Biochemist: The target is a DUF488 family protein: MGAVIKRVYDEASEADGFRVLVDRLWPRGVSRDRAAIDLWLKDVAPSPDLRIRWHVGSEGWDDFVEDYRGELASNPAVDELRMLHVEHPLLTLVYASRDTERNHAVILQEFLDRSEGAPRTVADDNSESSVDQQA

The starting antibody Fv is: VH: QVQLVQSGAEVKKPGSSVKVSCKASGYTFTVYSISWVRQAPGQGLEYLGYIIALNGLTNYNDKFKGRVTITADKSTSTAYMELSSLRSEDTAVYYCARSVGATIPISLDVWGQGTMVTVSS VL: DVVMTQSPLSLPVTLGQPASISCRSSQSVLGFFFQSYVYWFQQRPGQSPRRLIYKNPFRSSGVPDRFSGSGSGTDFTLKISRVEAEDVGVYYCMQGLQSPPTFGQGTKLEIK

The two are predicted to dock like this:
């Protein structure tokens, strides 16, 4: 079961399951007692520098995708999010961005889906290391 | 339509055990937990424990630890609760109820019809 | 264990009038970010409990809007804006955050 993304401004549903806010900043105009957020995992969001570059438009989408994926590859908060997904099969990543197609939550969802359920093996190092694994 | 259908009423003697079934339908069994709650005649609700349908992990109210066993069969989408060493104060209606997610928070959004268990000599 | 204390335990109400049921927890039932893991259930005579409110104050699907939850911290309230004949039954609050989940003693609502 893959994680789902949803805008914080869209009506919360119990079918969303465990709702994790993945923005670094608390969404404007959203009451904390009405947001239906179970956890705020701000450390999985883009770094402040990357968020600013994307927000002010000094970085294009393709570059933002690559930079954010780079951050996620070494981010311990991703491990926390994966553990949450094991414990909560229905998991919704909540975000504030107005652009529902080009935002960090889309990238994060895809990042989780690529690695979900697959144990890391020695073959993950590269095709050359798969020979070493079998010897 | 989500449903939890429980096995029929039981009459038991003190010292025996009872096993109540709870068959789920209308949803993906493995994405929810199943909780068990009981209600003695004229009394309130008391939580027994839950099982995570996906992996079979359980959590029991310490009041019942050692006497209650909760299991699940994914192939039949059925949860079971077994209460051993029955006493007269175990006479109650036993409910199963599901919760969204695997652990806390426990939300109990859909309930079974209840199973009356009467413990008498 | 978290103790959930309801008041009143018996609530006679005239048809069409409002009703209010209080629930107090012995300790906080807030999650990480201000969600109150308090739930309200209705049990009509001879029936299973039915959930009305989840993560107070959110109304469960299919529950009439005359039912509402309010409160925060340790004090919670279930309100019925206009009591109807089918509202007769026992109402329970529950906290779902701390293990084990615990229920209030129940409030019996009757039409007088």
């Amino acid at each position: 079961m893959g994680a789902v993304i949803k805008r914080v401004y869209d009506e919360a549903s119990e079918a969303d399951g465990f709702r994790v806010l993945v923005d670094r900043l608390w969404p404007r105009g959203v009451s904390r007692d009405r947001a239906a957020i179970d956890l705020w995992l701000k450390d999985v969001a883009p770094s402040p520098d990357l968020r600013i570059r994307w927000h002010v438009g000094s970085e294009g989408w393709d570059d933002f995708v690559e930079d954010y994926r780079g951050e996620l590859a070494s981010n311990p908060a991703v491990d926390e999010l994966r553990m949450l997904h094991v414990e909560h099969p229905l998991l919704t990543l909540v975000y504030a961005s107005r652009d529902t197609e080009r935002n960090h939550a889309v990238i994060l969802q895809e990042f989780l889906d690529r690695s979900e359920g697959a144990p890391r093996t020695v073959a993950d190092d590269n095709s050359e290391s798969s020979v070493d694994q079998q010897a | 339509q989500v449903q939890l259908v429980q096995s029929g009423a039981e009459v038991k003697k003190p010292g025996s055990s009872v096993k109540v079934s709870c068959k789920a339908s209308g949803y993906t069994f493995t994405v929810y937990s199943i909780s068990w709650v009981r209600q003695a005649p004229g009394q309130g609700l008391e939580y027994l424990g839950y099982i995570i349908a996906l992996n079979g992990l359980t959590n029991y109210n310490d009041k019942f630890k050692g006497r209650v066993t909760i299991t699940a069969d994914k192939s039949t989408s059925t949860a079971y609760m077994e209460l051993s060493s029955l006493r007269s104060e175990d006479t109650a209606v036993y409910y199963c109820a599901r919760s969204v997610g695997a652990t806390i928070p426990i939300s109990l959004d859909v309930w079974g019809q209840g199973t009356m268990v009467t413990v008498s000599s | 264990d978290v103790v959930m204390t309801q008041s009143p335990l018996s609530l006679p109400v005239t048809l069409g009038q409002p009703a209010s049921i209080s629930c107090r927890s012995s300790q906080s039932v807030l999650g990480f970010f201000f969600q109150s893991y308090v739930y309200w259930f209705q049990q009509r005579p001879g029936q299973s409990p039915r959930r009305l409110i989840y993560k107070n104050p959110f109304r469960s699907s299919g529950v009439p809007d005359r039912f509402s939850g309010s409160g925060s911290g340790t004090d919670f309230t279930l309100k019925i804006s206009r009591v109807e004949a089918e509202d007769v039954g026992v109402y329970y609050c529950m906290q779902g955050l701390q293990s084990p989940p615990t229920f209030g003693q129940g409030t019996k609502l009757e039409i007088k």

Structural biologist: Every structure and binding effect here is a computed prediction rather than a measurement.

Biochemist: Numbering each chain sequentially, the first step is heavy-chain G to Q at position 101 and D to K at 109. Does it enhance binding?

Structural biologist: No, predicted binding falls sharply. Heavy-chain G101 only grazes target E87 and H88, and heavy-chain D109 lies near the like-charged target E14. Reversing that charge looks sensible, but the variant cannot be placed reliably, so contacts offer no explanation.

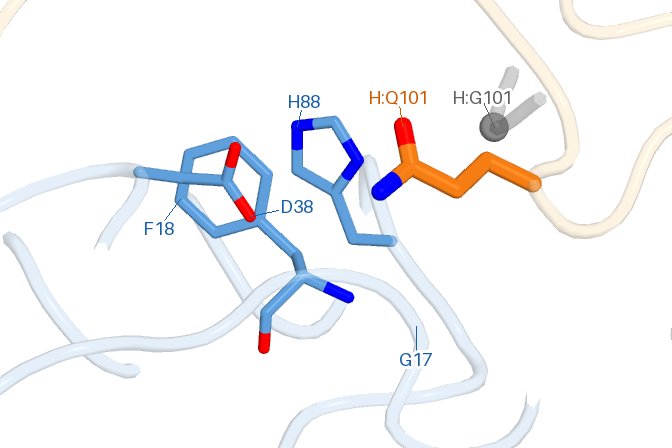
Heavy-chain G to Q at 101, old residue gray and new orange, with target G17, F18, D38 and H88 in blue. Only one of the repeated predictions is pictured each time, with dashes for its possible hydrogen bonds; only those that persist from model to model count as bonds in the text.

Biochemist: Is heavy-chain V to T at position 31, with light-chain F to Y at 32, likely to gain or lose affinity?

Structural biologist: Likely neither; predicted affinity holds, and the start remains the current lead. Heavy-chain T31 keeps valine's contacts with target M1 and L90 but loses P89. Light-chain Y32 adds target F18 to L39, so the effects may cancel.

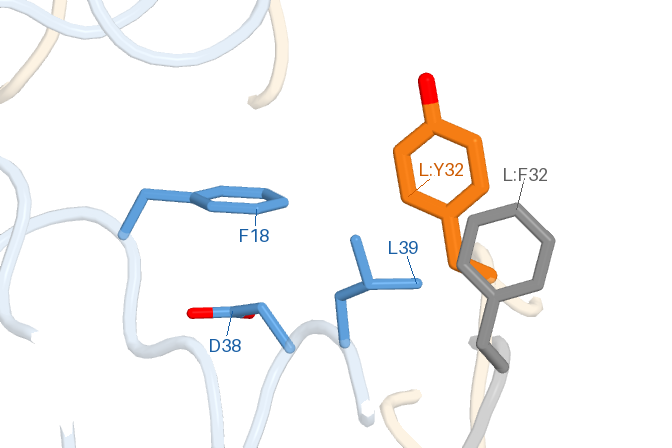
Light-chain F to Y at 32, with target F18, D38 and L39.

Biochemist: Say whether heavy-chain I to L at position 52, with P to Y at 105, raises binding.

Structural biologist: It does in the prediction, and both mutations are kept. Neither old residue holds a steady contact. Now heavy-chain L52 and L54 rest against target P89, and heavy-chain Y105 meets target F18 and H88. Covering these rings plausibly helps.

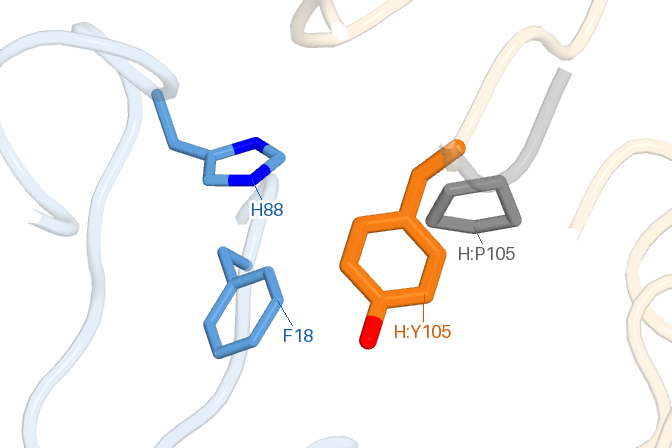
Heavy-chain P to Y at 105, with target F18 and H88.

Biochemist: Should heavy-chain I to T at position 104, with light-chain Q to L at 35, bind worse than the current lead?

Structural biologist: No, it is expected to bind better, and both carry forward. Heavy-chain 104 has no lasting contact either way. Light-chain Q35 touches only target A36, whereas leucine lies along A36, I37 and D38. That broader packing may explain the gain, though the threonine could contribute indirectly.

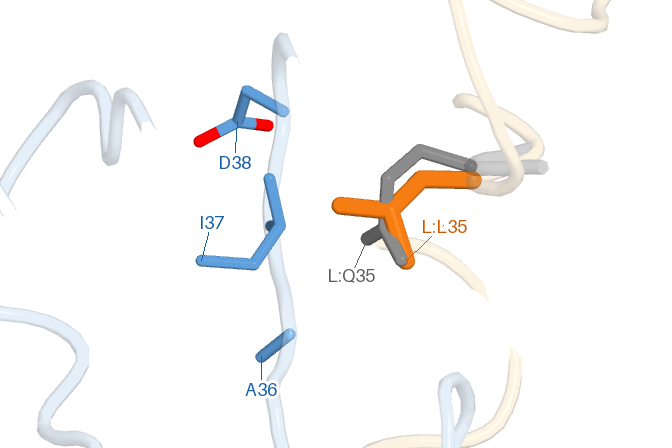
Light-chain Q to L at 35, the old binder overlaid on the new pose, with target A36, I37 and D38.

Biochemist: Is heavy-chain Y to V at position 32, with light-chain F to H at 58, favourable or unfavourable?

Structural biologist: Unfavourable, as modelled. The shorter valine scarcely reaches target L90, where the tyrosine rests. Light-chain 58 trades packing against target A36 for a hydrogen bond to the D33 backbone, and heavy-chain A102 loses its backbone bond to target E87.

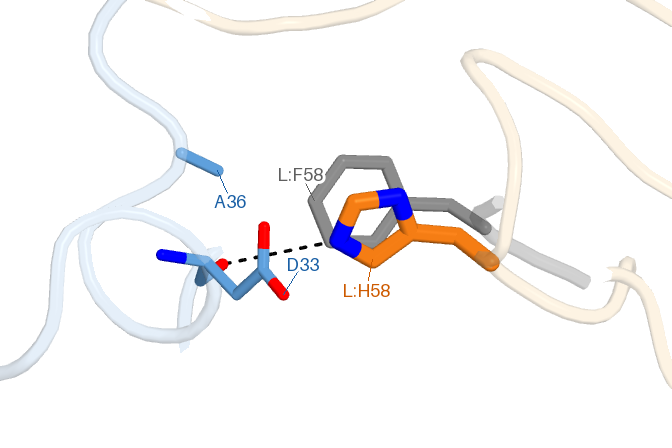
Light-chain F to H at 58, with target D33 and A36.

Biochemist: Does heavy-chain Y to L at position 105, with light-chain F to Y at 32, show enhanced affinity over the current lead?

Structural biologist: Yes, predicted affinity is enhanced, and this becomes the current lead. Heavy-chain L105 adds target G17 to F18 and H88, while light-chain Y32 again adds target F18. Heavy-chain L52 and L57 now meet target E87, and heavy-chain N55 hydrogen-bonds to the target V86 backbone, suggesting a closer fit for CDR-H2.

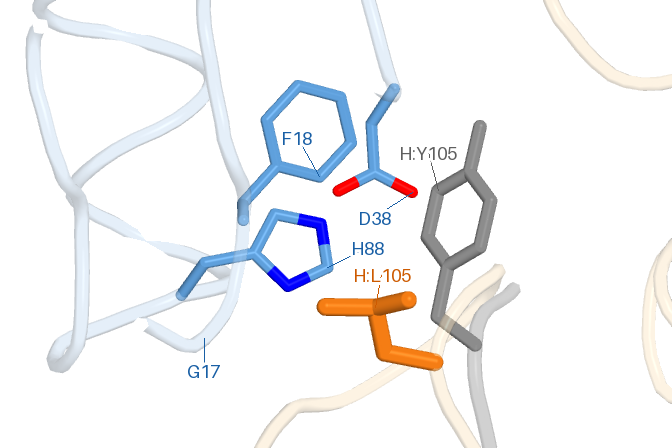
Heavy-chain Y to L at 105, with target G17, F18, D38 and H88.

Biochemist: Does heavy-chain V to T at position 31, with L to P at 105, enhance binding?

Structural biologist: No, it greatly reduces predicted binding. Proline gives up target G17 and F18 and merely brushes H88. Heavy-chain T31 and L52 both lose target P89. Since the threonine also appears in a neutral pair, proline is the likelier cause.

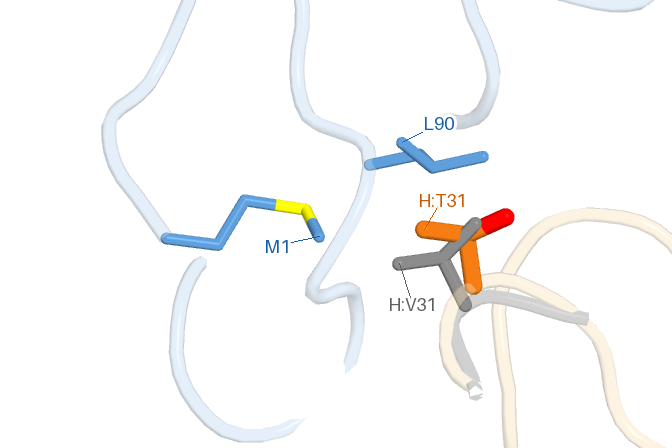
Heavy-chain V to T at 31, the old binder overlaid on the new pose, with target M1 and L90.

Biochemist: Would heavy-chain L to F at position 105, with S to K at 107, gain or lose affinity?

Structural biologist: It is predicted to lose a great deal. The leucine fits against target G17, F18 and H88, and the serine skims target E14. Both replacements are bulkier, but without a dependable pose the cause stays open.

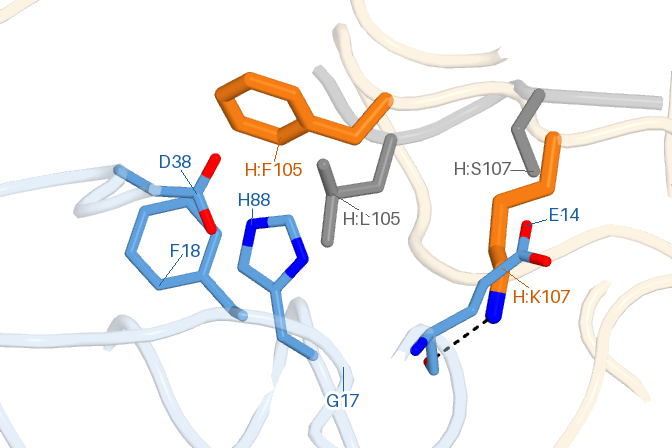
Heavy-chain L to F at 105 and S to K at 107, with target E14, G17, F18 and H88.

Biochemist: Does heavy-chain L to R at position 57, with light-chain K to R at 55, raise binding?

Structural biologist: It doesn't; computed binding drops steeply. Heavy-chain R57 replaces packing against target E87 with a salt bridge, and light-chain R55 preserves the bridge to target D38. However, heavy-chain N55 and A102 lose their bonds to the target backbone at V86 and E87. A new charge pair apparently cannot compensate.

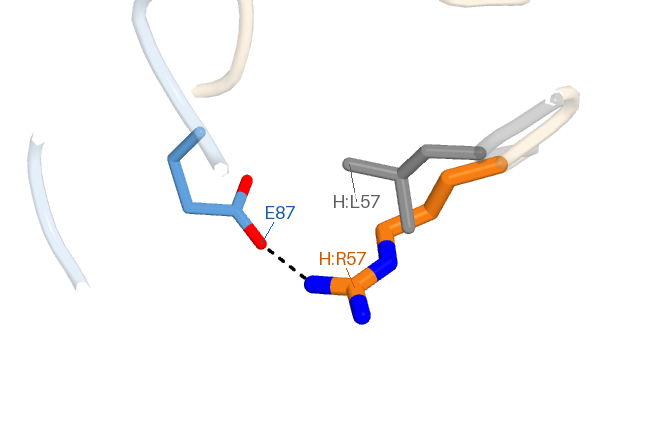
Heavy-chain L to R at 57, with target E87.

Biochemist: Should heavy-chain L to S at position 105, with light-chain Y to H at 54, bind worse than the current lead?

Structural biologist: Yes, it is predicted to be worse. Serine hydrogen-bonds to target H88 but surrenders leucine's packing there and at G17 and F18. Light-chain 54 touches target E14 either way, so I suspect the lost nonpolar cover.

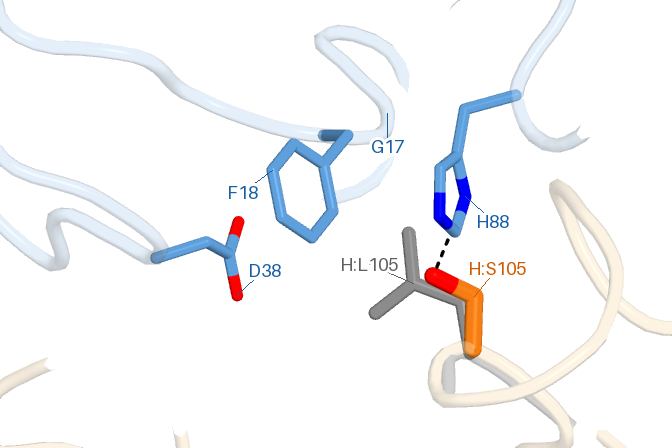
Heavy-chain L to S at 105, with target G17, F18, D38 and H88.

Biochemist: State whether heavy-chain Y to F at position 32, with L to I at 52, is favourable.

Structural biologist: Strongly unfavourable in the prediction. Phenylalanine lets go of target L90, and isoleucine of target E87 and P89. Heavy-chain L57, A102 and T103 also lose contacts with target E87. Isoleucine branches nearer the backbone than leucine, which may spoil the fit.

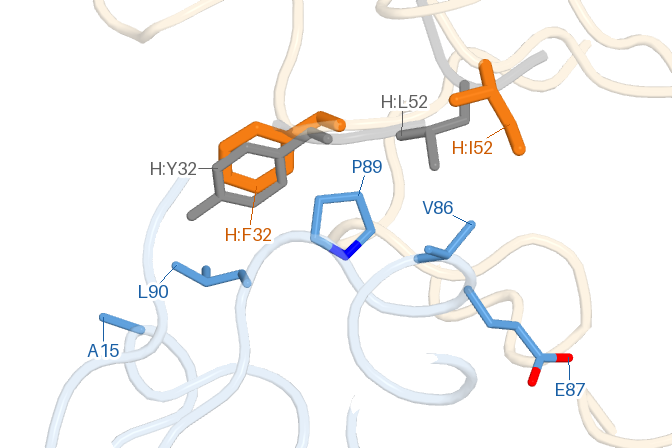
Heavy-chain L to I at 52 and Y to F at 32, with target E87, P89 and L90.

Biochemist: Does heavy-chain A to S at position 102, with light-chain L to F at 35, show enhanced affinity?

Structural biologist: No, predicted affinity is comparable, so the current lead stays. Serine leaves target E87 to hydrogen-bond with H88, but heavy-chain T103 and T104 form new bonds to target E87, perhaps compensating. Light-chain F35 keeps target A36 and exchanges I37 and D38 for D33.

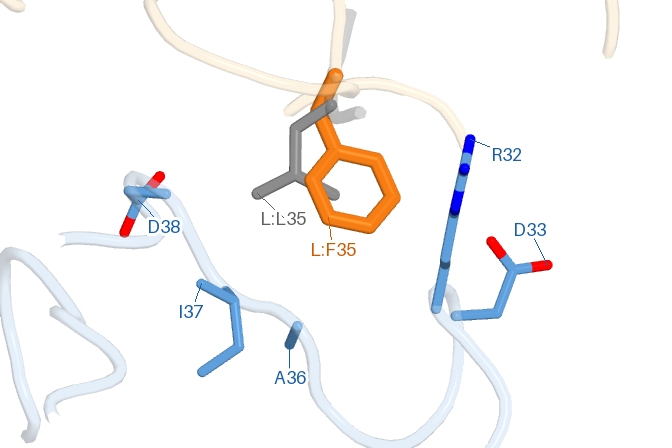
Light-chain L to F at 35, with target D33, A36, I37 and D38.

Biochemist: Does heavy-chain A to Y at position 102, with light-chain F to E at 34, enhance binding?

Structural biologist: No, modelled binding is much weaker. Tyrosine reaches target V86 and P89 but lacks alanine's backbone bond to E87. Heavy-chain L52, N55 and L57 all lose contacts, as though crowded by the ring. Light-chain E34 swaps aromatic packing against target R32 for a salt bridge, which may also cost.

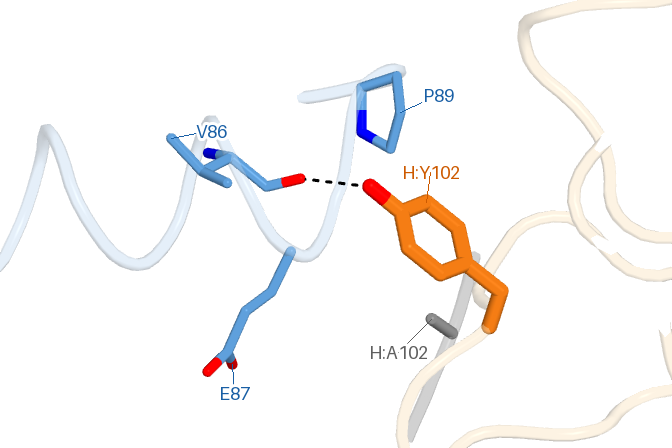
Heavy-chain A to Y at 102, with target V86, E87 and P89.

Biochemist: Assess whether heavy-chain T to Y at position 103, with light-chain Y to K at 37, gains or loses affinity.

Structural biologist: A large loss is expected. Heavy-chain Y103 still touches target E87, but without threonine's hydrogen bond. Light-chain K37 turns a hydrogen bond to target D38 into a salt bridge, yet packing elsewhere against target G17 and F18 is reduced. Close fit seems to outweigh added charge.

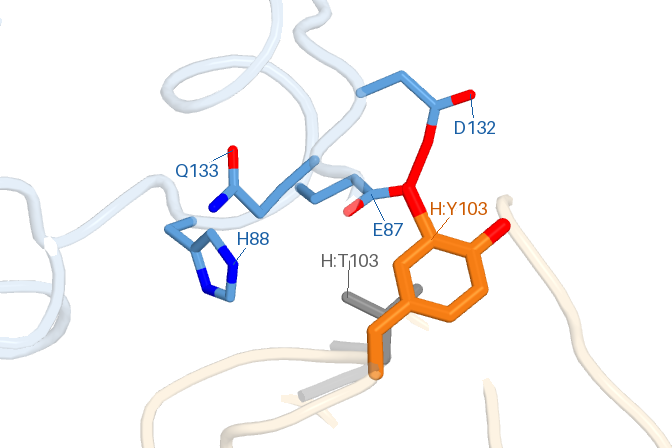
Heavy-chain T to Y at 103, with target E87, H88, D132 and Q133.

Biochemist: Say whether heavy-chain T to P at position 103, with L to I at 105, raises binding.

Structural biologist: It doesn't; it lowers predicted binding. Proline stays against target E87 but cannot donate a hydrogen bond. Isoleucine retains target F18 and H88 but misses G17, and CDR-H2 loses its hold on target V86 and E87.

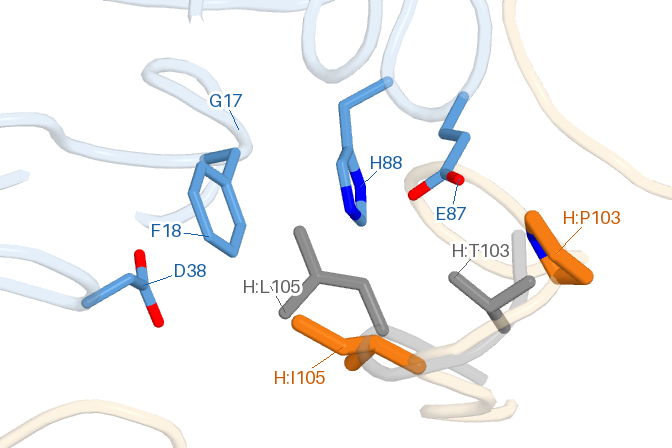
Heavy-chain L to I at 105 and T to P at 103, with target G17, F18, E87 and H88.

Biochemist: Should heavy-chain V to T at position 31, with L to I at 57, bind worse than the current lead?

Structural biologist: Yes, worse by prediction. The more polar threonine again misses target P89, and isoleucine lacks leucine's contact with target E87. Heavy-chain L52 and T103 stop packing there too, so conservative swaps appear able to unsettle this patch.

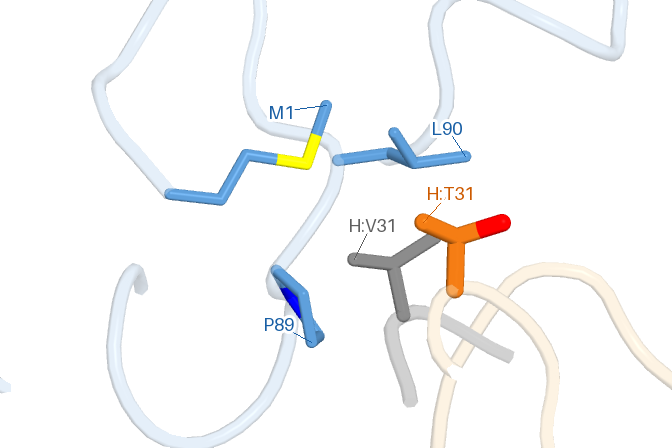
Heavy-chain V to T at 31, with target M1, P89 and L90.

Biochemist: Is heavy-chain L to Y at position 52, with light-chain F to Y at 33, favourable or unfavourable?

Structural biologist: Very unfavourable, as computed. Heavy-chain Y52 keeps target P89 but loses E87. Light-chain F33 nestles among target W26, R32, I37 and W40, whereas tyrosine meets only L39. Its hydroxyl may suit that largely nonpolar site poorly, though either mutation could be responsible.

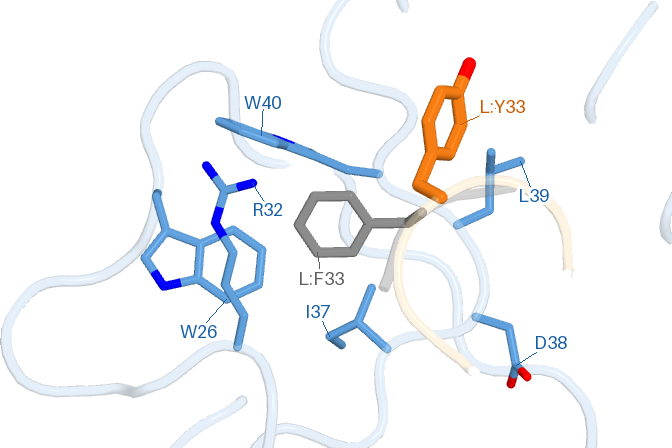
Light-chain F to Y at 33, with target W26, R32, I37, L39 and W40.

Biochemist: Which design is best overall?

Structural biologist: The one from step six, predicted to bind far better than the start. It carries heavy-chain L52, T104 and L105, and light-chain Y32 and L35: VH: QVQLVQSGAEVKKPGSSVKVSCKASGYTFTVYSISWVRQAPGQGLEYLGYILALNGLTNYNDKFKGRVTITADKSTSTAYMELSSLRSEDTAVYYCARSVGATTLISLDVWGQGTMVTVSS VL: DVVMTQSPLSLPVTLGQPASISCRSSQSVLGYFFLSYVYWFQQRPGQSPRRLIYKNPFRSSGVPDRFSGSGSGTDFTLKISRVEAEDVGVYYCMQGLQSPPTFGQGTKLEIK

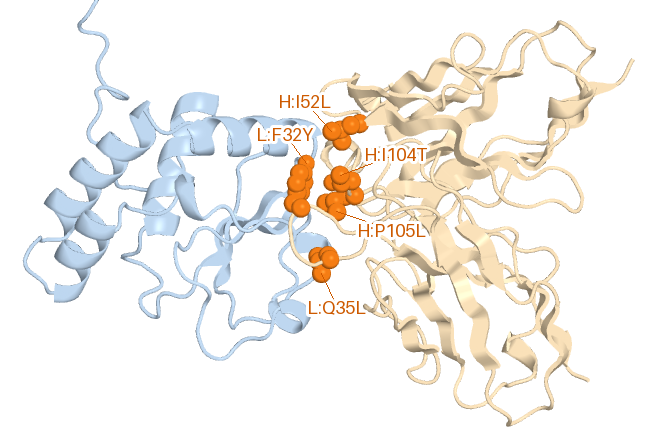
The final complex, target pale blue and binder pale orange, with side chains that differ from the start as orange spheres.

Biochemist: What does this target want from a binder?

Structural biologist: The mutations come in pairs, so individual preferences are inferences. Around target V86 to L90, the predictions favour close packing from heavy-chain V31, Y32 and leucines at 52, 54 and 57. They also favour hydrogen bonds from heavy-chain N55, T103 and a small residue at 102. At heavy-chain 105, leucine best covers target G17, F18 and H88.

On the light chain, they favour aromatics at 32, 33, 34 and 58, and leucine or phenylalanine at 35. Light-chain Y37 and K55 supply polar partners for target D38, and light-chain R51 pairs with target E14.

They argue against isoleucine at heavy-chain 52 or 57, bulky rings at 52, 102 or 103, and proline or serine at 105. They also discourage trading packing for a salt bridge, especially when hydrogen bonds to the target backbone are lost along the way.